Client: Which surface of the target does this minibinder cover?

The target is outer membrane porin L from Enterobacteriaceae: MYLDVNYKFVPWFNLTVRNRYNHNNYSSTDLSGELDNNDTYEIGTYWNFKITDKFSYTFEPHYFMRVNDFNSSNGKDHHWEITNTFRYRINENWLPYFELRWLDRNVEPYHREQNQIRIGTKYFF

The starting binder, 67 residues long, is: SEEDKLKKLYKYYDKLLDKEDEKRDQEPDREDFEDKEFREKGKKVINDWPTLRFIKDPLGLRIVLTN

Co-folded model of the target and the binder:
Amino acid sequence: MYLDVNYKFVPWFNLTVRNRYNHNNYSSTDLSGELDNNDTYEIGTYWNFKITDKFSYTFEPHYFMRVNDFNSSNGKDHHWEITNTFRYRINENWLPYFELRWLDRNVEPYHREQNQIRIGTKYFF
Amino acid sequence: SEEDKLKKLYKYYDKLLDKEDEKRDQEPDREDFEDKEFREKGKKVINDWPTLRFIKDPLGLRIVLTN
């Protein structure tokens, strides 16, 4: 479940603030006994810039925290995602995009840092 | 051993976090700025196709094809 709040400051910039709470249930899947059920909280922002009529950029810093019960996470299970997405609208039906993402995942003593590049496209009909 | 405990810990969390990434990639409720504008104009949005993801971490380079 989530709550997004969006505000358009000017025609070329808007901001979305996302608050999201997820319950992850693995007990009824083929992963039962391998993964424990857990809850996560996300707070994130989407900083949307319309650079030209065809070119846009989104800056997405997001923070995630695992919350199984009040005392168990204590800030030790968290991660950051920072995403930069560049979109070019070729026409009304075709929107290719390029994405750079950095992740830093921490569940002490576990730590993983990643850099990701995603290339894709959306189609509208 | 302590090394074996650490290996099991990494195996568990690598799997958990990969599954969370899979769920997030499949979630239909993530909509960006462009999608919202075109939906308001009555256009139907078709999901991303095809997608290539290049992942670099201490384990190495990974390339993932997603829908």

Consultant: It covers a stretch of beta strands and loops rich in arginines and aromatic residues. Two binder helices lie against this surface, and a binder strand pairs with the target's last strand. All structures and binding changes here are computed predictions, not experimental observations.

Client: What happens in the first round, with binder aspartate 14 to proline?

Consultant: It is predicted to weaken binding. Asp14, in the first helix, hydrogen-bonds to target Tyr110 and forms a salt bridge with target Arg112. Proline can do neither and probably distorts the helix. The variant has no reliable placement, so the start remains the baseline, our best design so far.

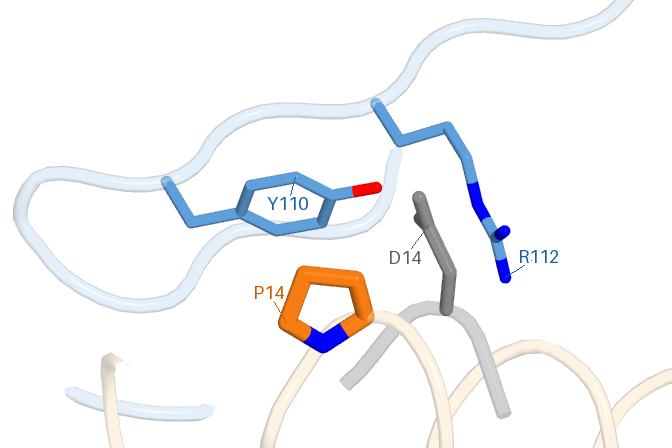
Aspartate 14 to proline, with the old side chain gray, the new one orange, and target Tyr110 and Arg112 blue. Each close-up shows one of several predicted models, with close polar atoms joined by dashes; a bond that most other predictions lack is treated as absent in the text.

Client: What about arginine 53 to alanine together with lysine 56 to serine?

Consultant: The pair is computed to be unfavorable. In the pairing strand, Arg53 hydrogen-bonds to target Gln116, while the Lys56 backbone binds that of target Asn115. The variant's arrangement is uncertain, and neither substitution can be blamed alone.

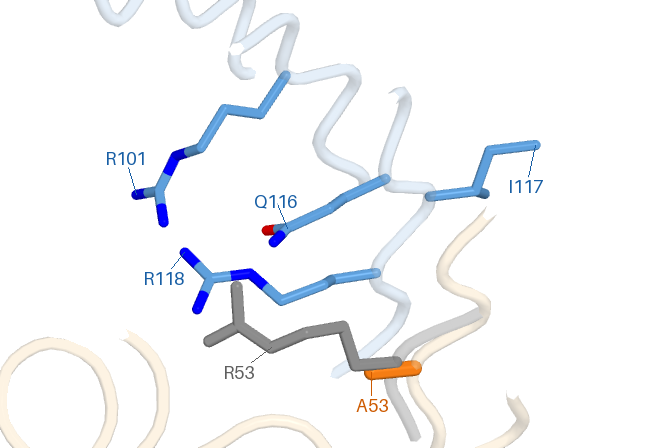
Arginine 53 to alanine, with target Arg101, Gln116 and Arg118.

Client: And arginine 24 to phenylalanine?

Consultant: That is a predicted loss. Arg24, in the first helix, makes a salt bridge with target Glu81, which a neutral ring cannot replace. This may be the cause, though no dependable structure shows where phenylalanine would sit.

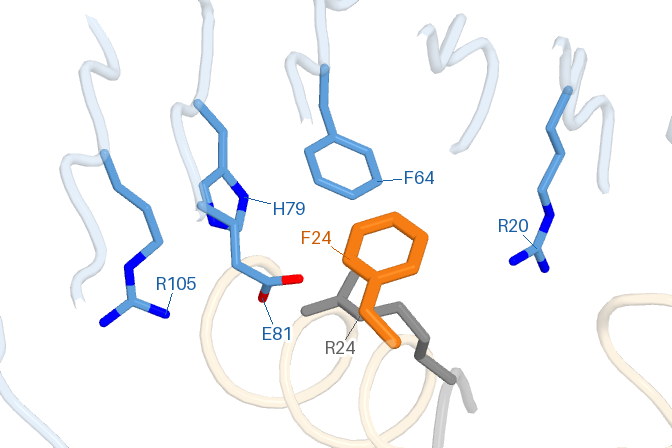
Arginine 24 to phenylalanine, with target Phe64, His79 and Glu81.

Client: How does phenylalanine 33 to aspartate fare?

Consultant: Predicted binding is about the same, so the baseline stays. Phe33, in the second helix, rests against target Asn14 and Asn48, whereas aspartate hydrogen-bonds to that Asn14. The polar contact may offset the lost packing.

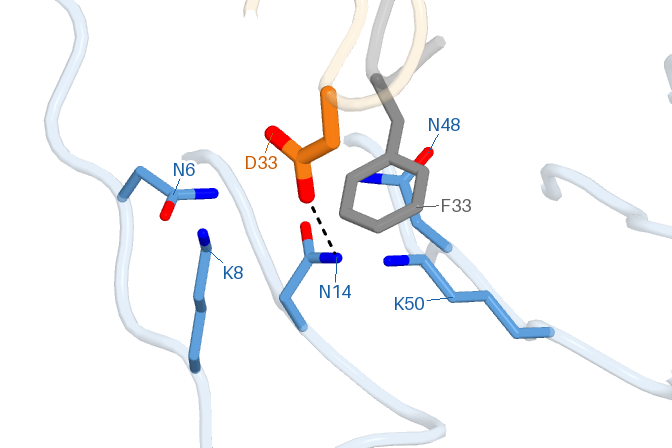
Phenylalanine 33 to aspartate, with target Asn14, Asn48 and Lys50.

Client: What does tyrosine 13 to alanine do?

Consultant: The variant is expected to be a weaker binder. Tyr13 reaches from the first helix to target Val107 and Tyr110. Alanine is probably too small to cover that patch, and the resulting complex cannot be modelled with confidence.

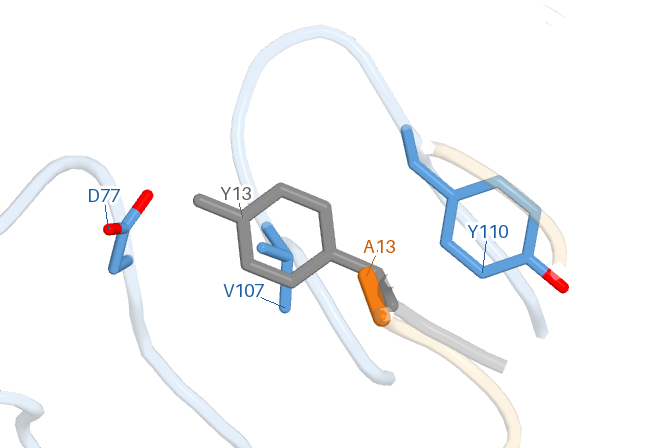
Tyrosine 13 to alanine, with target Asp77, Val107 and Tyr110.

Client: Suppose we combine aspartate 21 to phenylalanine with arginine 53 to valine?

Consultant: That design is inferior by the score. Both original residues sit near like charges: Asp21, in the first helix, by target Glu81, and Arg53 by target Arg101 and Arg118. Hydrophobic replacements remove those charges but may suit such polar surroundings poorly. Their effects cannot be separated, and their placement is unclear.

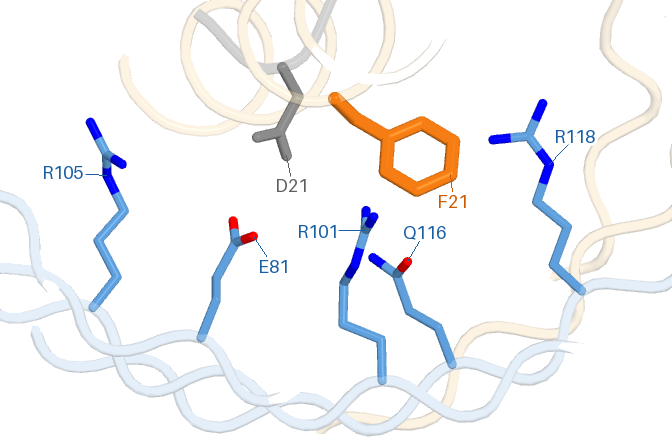
Aspartate 21 to phenylalanine, with target Glu81, Arg101 and Arg105.

Client: And leucine 17 to proline?

Consultant: It is computed to be unfavorable. Leu17 only grazes target Arg105 and Tyr110, so there is little contact to lose. No trustworthy pose emerges, but proline lacks the backbone NH a helix needs, making damage to the first helix the likelier cause.

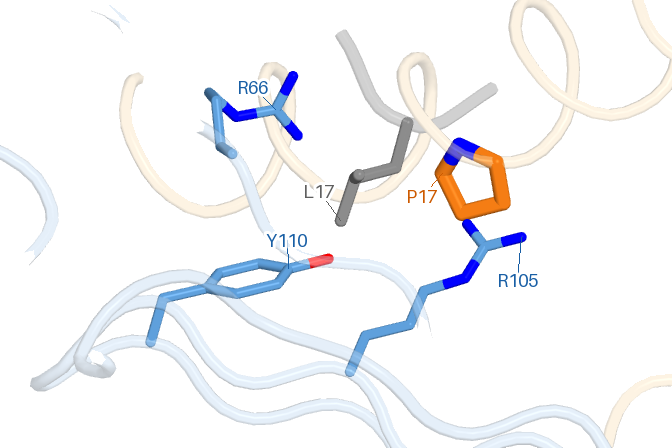
Leucine 17 to proline, overlaid on the earlier design's pose, with target Arg66, Arg105 and Tyr110.

Client: What comes of aspartate 48 to histidine?

Consultant: It brings a predicted gain and becomes the baseline. Asp48, in the pairing strand, hydrogen-bonds to target Tyr97. His48 instead pairs through its backbone with target Thr121, the partner of binder Trp49 at the start, suggesting that the strand shifts register. Binder Asp18 and Asp21 also gain salt bridges to target Arg112, so the benefit may be indirect.

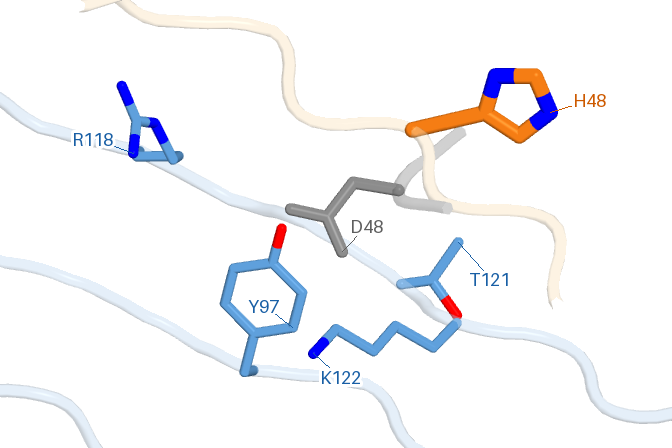
Aspartate 48 to histidine, with target Tyr97, Thr121 and Lys122.

Client: How about proline 50 to serine?

Consultant: This is predicted to strengthen binding, and it is kept. Either residue makes a backbone hydrogen bond with target Ile119, but serine restores an NH and probably fits a strand more easily. Nearby, binder Val45 gains contact with target Lys122, and binder Arg53 with target Gln114.

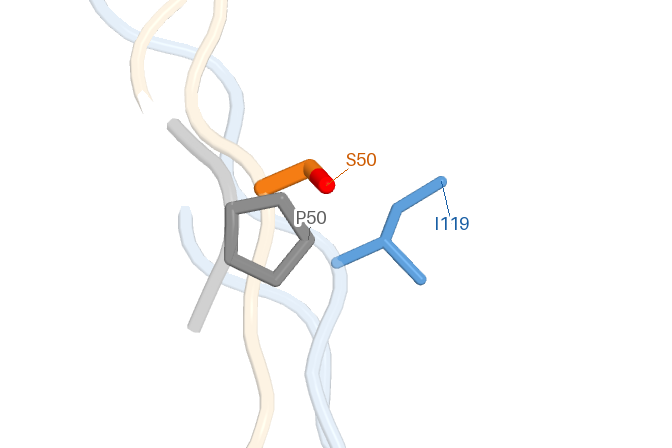
Proline 50 to serine, with target Ile119.

Client: What follows from arginine 62 to valine?

Consultant: A predicted loss, so arginine stays. Arg62, in the binder's second strand, lies near the like-charged target Arg112, while valine makes no lasting target contact. Removing repulsion ought to help, so the local contacts do not explain this.

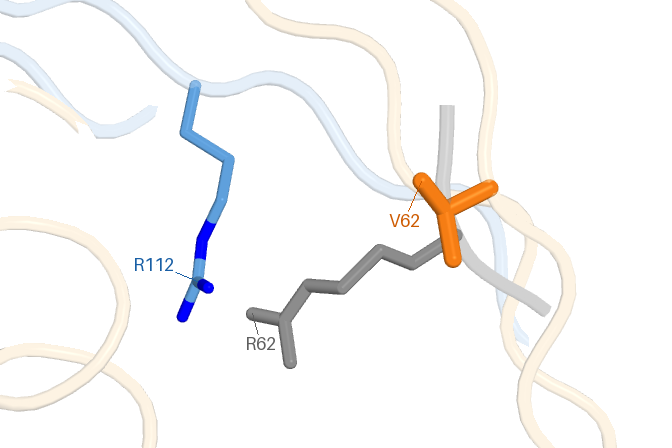
Arginine 62 to valine, with target Arg112.

Client: And glutamate 31 to threonine?

Consultant: The score is essentially level, and the substitution is not carried forward. Neither side chain engages the target consistently from this position in the loop between the helices.

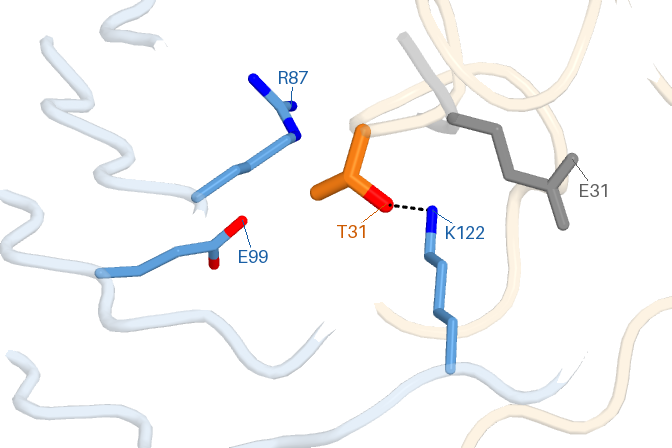
Glutamate 31 to threonine, with target Arg87, Glu99 and Lys122.

Client: What about its neighbour, arginine 30 to histidine?

Consultant: That is computed to be favorable and joins the baseline. Arg30 forms a salt bridge with target Glu99 but sits close to target Arg101 and Arg118. Histidine instead settles against target Thr16 and Tyr46 and hydrogen-bonds to target Asn48. A compact, mostly neutral ring plausibly avoids the repulsion while fitting this other patch. Binder Phe33 also gains contact with target Trp12 and Phe13.

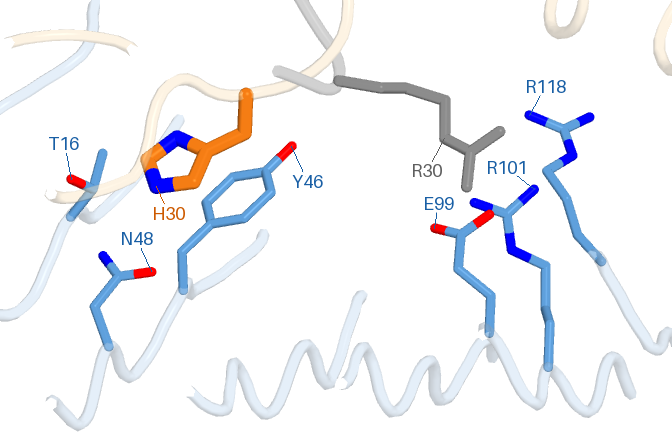
Arginine 30 to histidine, with target Thr16, Tyr46, Asn48, Glu99, Arg101 and Arg118.

Client: How does the round with aspartate 21 to valine go?

Consultant: It gives a large predicted loss. In the current baseline, Asp21 forms salt bridges with target Arg105 and Arg112 and a hydrogen bond with target Gln114. Valine gives these up and merely brushes target Leu103. This positive patch appears to need the carboxylate, which is retained.

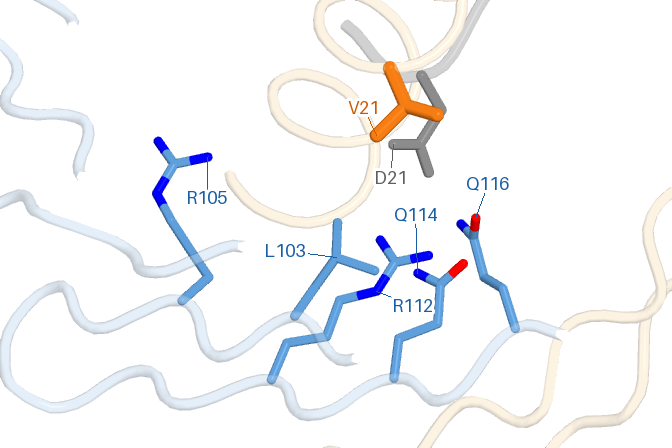
Aspartate 21 to valine, with target Leu103, Arg105, Arg112 and Gln114.

Client: And leucine 17 to tyrosine along with aspartate 57 to serine?

Consultant: Together they are superior by the score, and both are carried forward. Leu17 by now lies against target Arg105, Tyr110 and Arg112; tyrosine keeps those contacts and adds a hydrogen bond to target Asp77. Binder loop position 57 touches target Tyr110 and Arg112 with either side chain. The new hydrogen bond is a plausible contributor, but neither substitution is assessed alone.

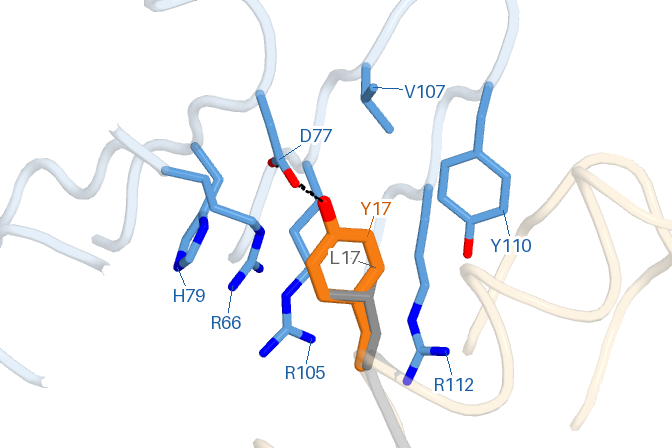
Leucine 17 to tyrosine, with target Asp77, Arg105, Tyr110 and Arg112.

Client: What is the effect of aspartate 32 to serine?

Consultant: The result is expected to be a stronger binder and becomes the baseline. Asp32, in the loop between the helices, has a salt bridge to target Arg87 and a hydrogen bond to target Ser56. Serine simply rests against that arginine, so local contacts do not account for the gain. It may arise elsewhere, as binder Lys15 and Lys19 acquire polar contacts with the target loop around Asp30.

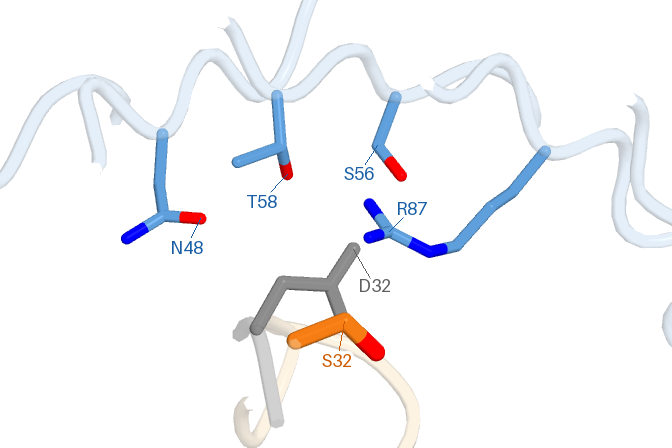
Aspartate 32 to serine, with target Ser56, Thr58 and Arg87.

Client: What about tryptophan 49 to glutamine plus isoleucine 55 to glutamate?

Consultant: The combination is predicted to weaken binding and is set aside. In the pairing strand, Trp49 leans on target Arg118, and Ile55 on target Arg112 and Gln114. Gln49 adds a hydrogen bond to target Tyr97, while Glu55 forms a salt bridge with target Arg112 and a hydrogen bond with target Gln114. These may not repay the lost hydrophobic bulk, though either substitution could be responsible.

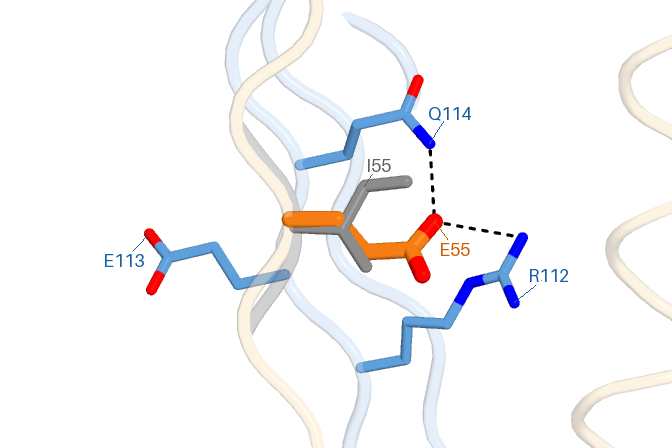
Isoleucine 55 to glutamate, with target Arg112, Glu113 and Gln114.

Client: And binder serine 32 to glutamate?

Consultant: It is inferior by the score, so serine stays. Both touch target Arg87, but glutamate gains no salt bridge, and binder Glu34 loses its contacts with target Ser56 and Leu95. Since both acids rank below serine, a small neutral residue seems to suit this position.

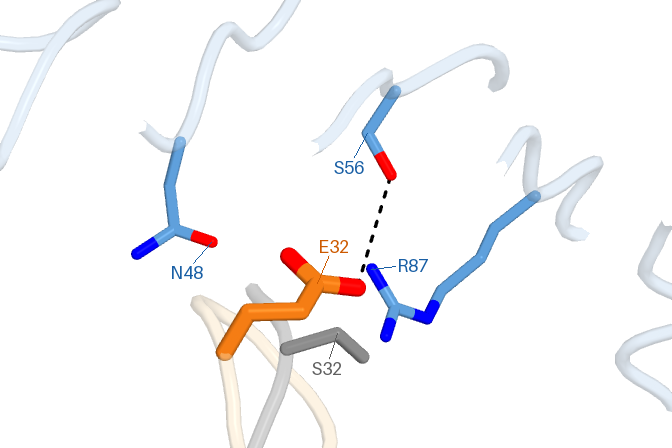
Serine 32 to glutamate, with target Asn48, Ser56 and Arg87.

Client: Which design is best overall?

Consultant: The one carrying Tyr17, His30, Ser32, His48, Ser50 and Ser57. It is far superior to the start by the score, and its interface is predicted with confidence.

Its sequence is: SEEDKLKKLYKYYDKLYDKEDEKRDQEPDHESFEDKEFREKGKKVINHWSTLRFIKSPLGLRIVLTN

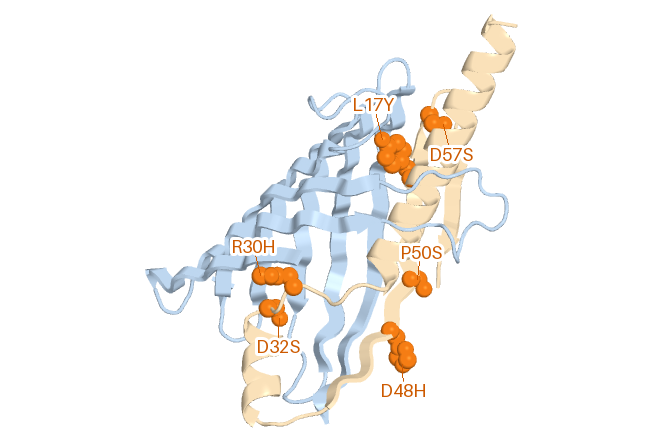
The whole final complex, with the target pale blue, the binder pale orange, and side chains that differ from the start as orange spheres.

Client: So what does this target want from a binder?

Consultant: In the binder's first helix, the predictions favor complementary charges: acids at 14 and especially 21, facing the target's Arg112 region, and arginine at 24, facing target Glu81. They favor tyrosine at 13 against target Val107 and Tyr110. Tyrosine at 17 fits alongside, though its support comes only together with Ser57.

Between the helices, they favor histidine at 30 and a small neutral residue at 32, while positions 31 and 33 tolerate the substitutions tried. Along the pairing strand, they favor backbone hydrogen bonding with His48 and Ser50, and keeping Trp49 and Ile55 over a polar pair.

They argue against proline at 14, 17 or 50, and against hydrophobic replacements for the salt-bridging residues at 21 and 24. Nor is a nearby like charge enough reason to remove a residue: every variant lacking binder Arg53 or Arg62 is predicted to bind more weakly than its baseline.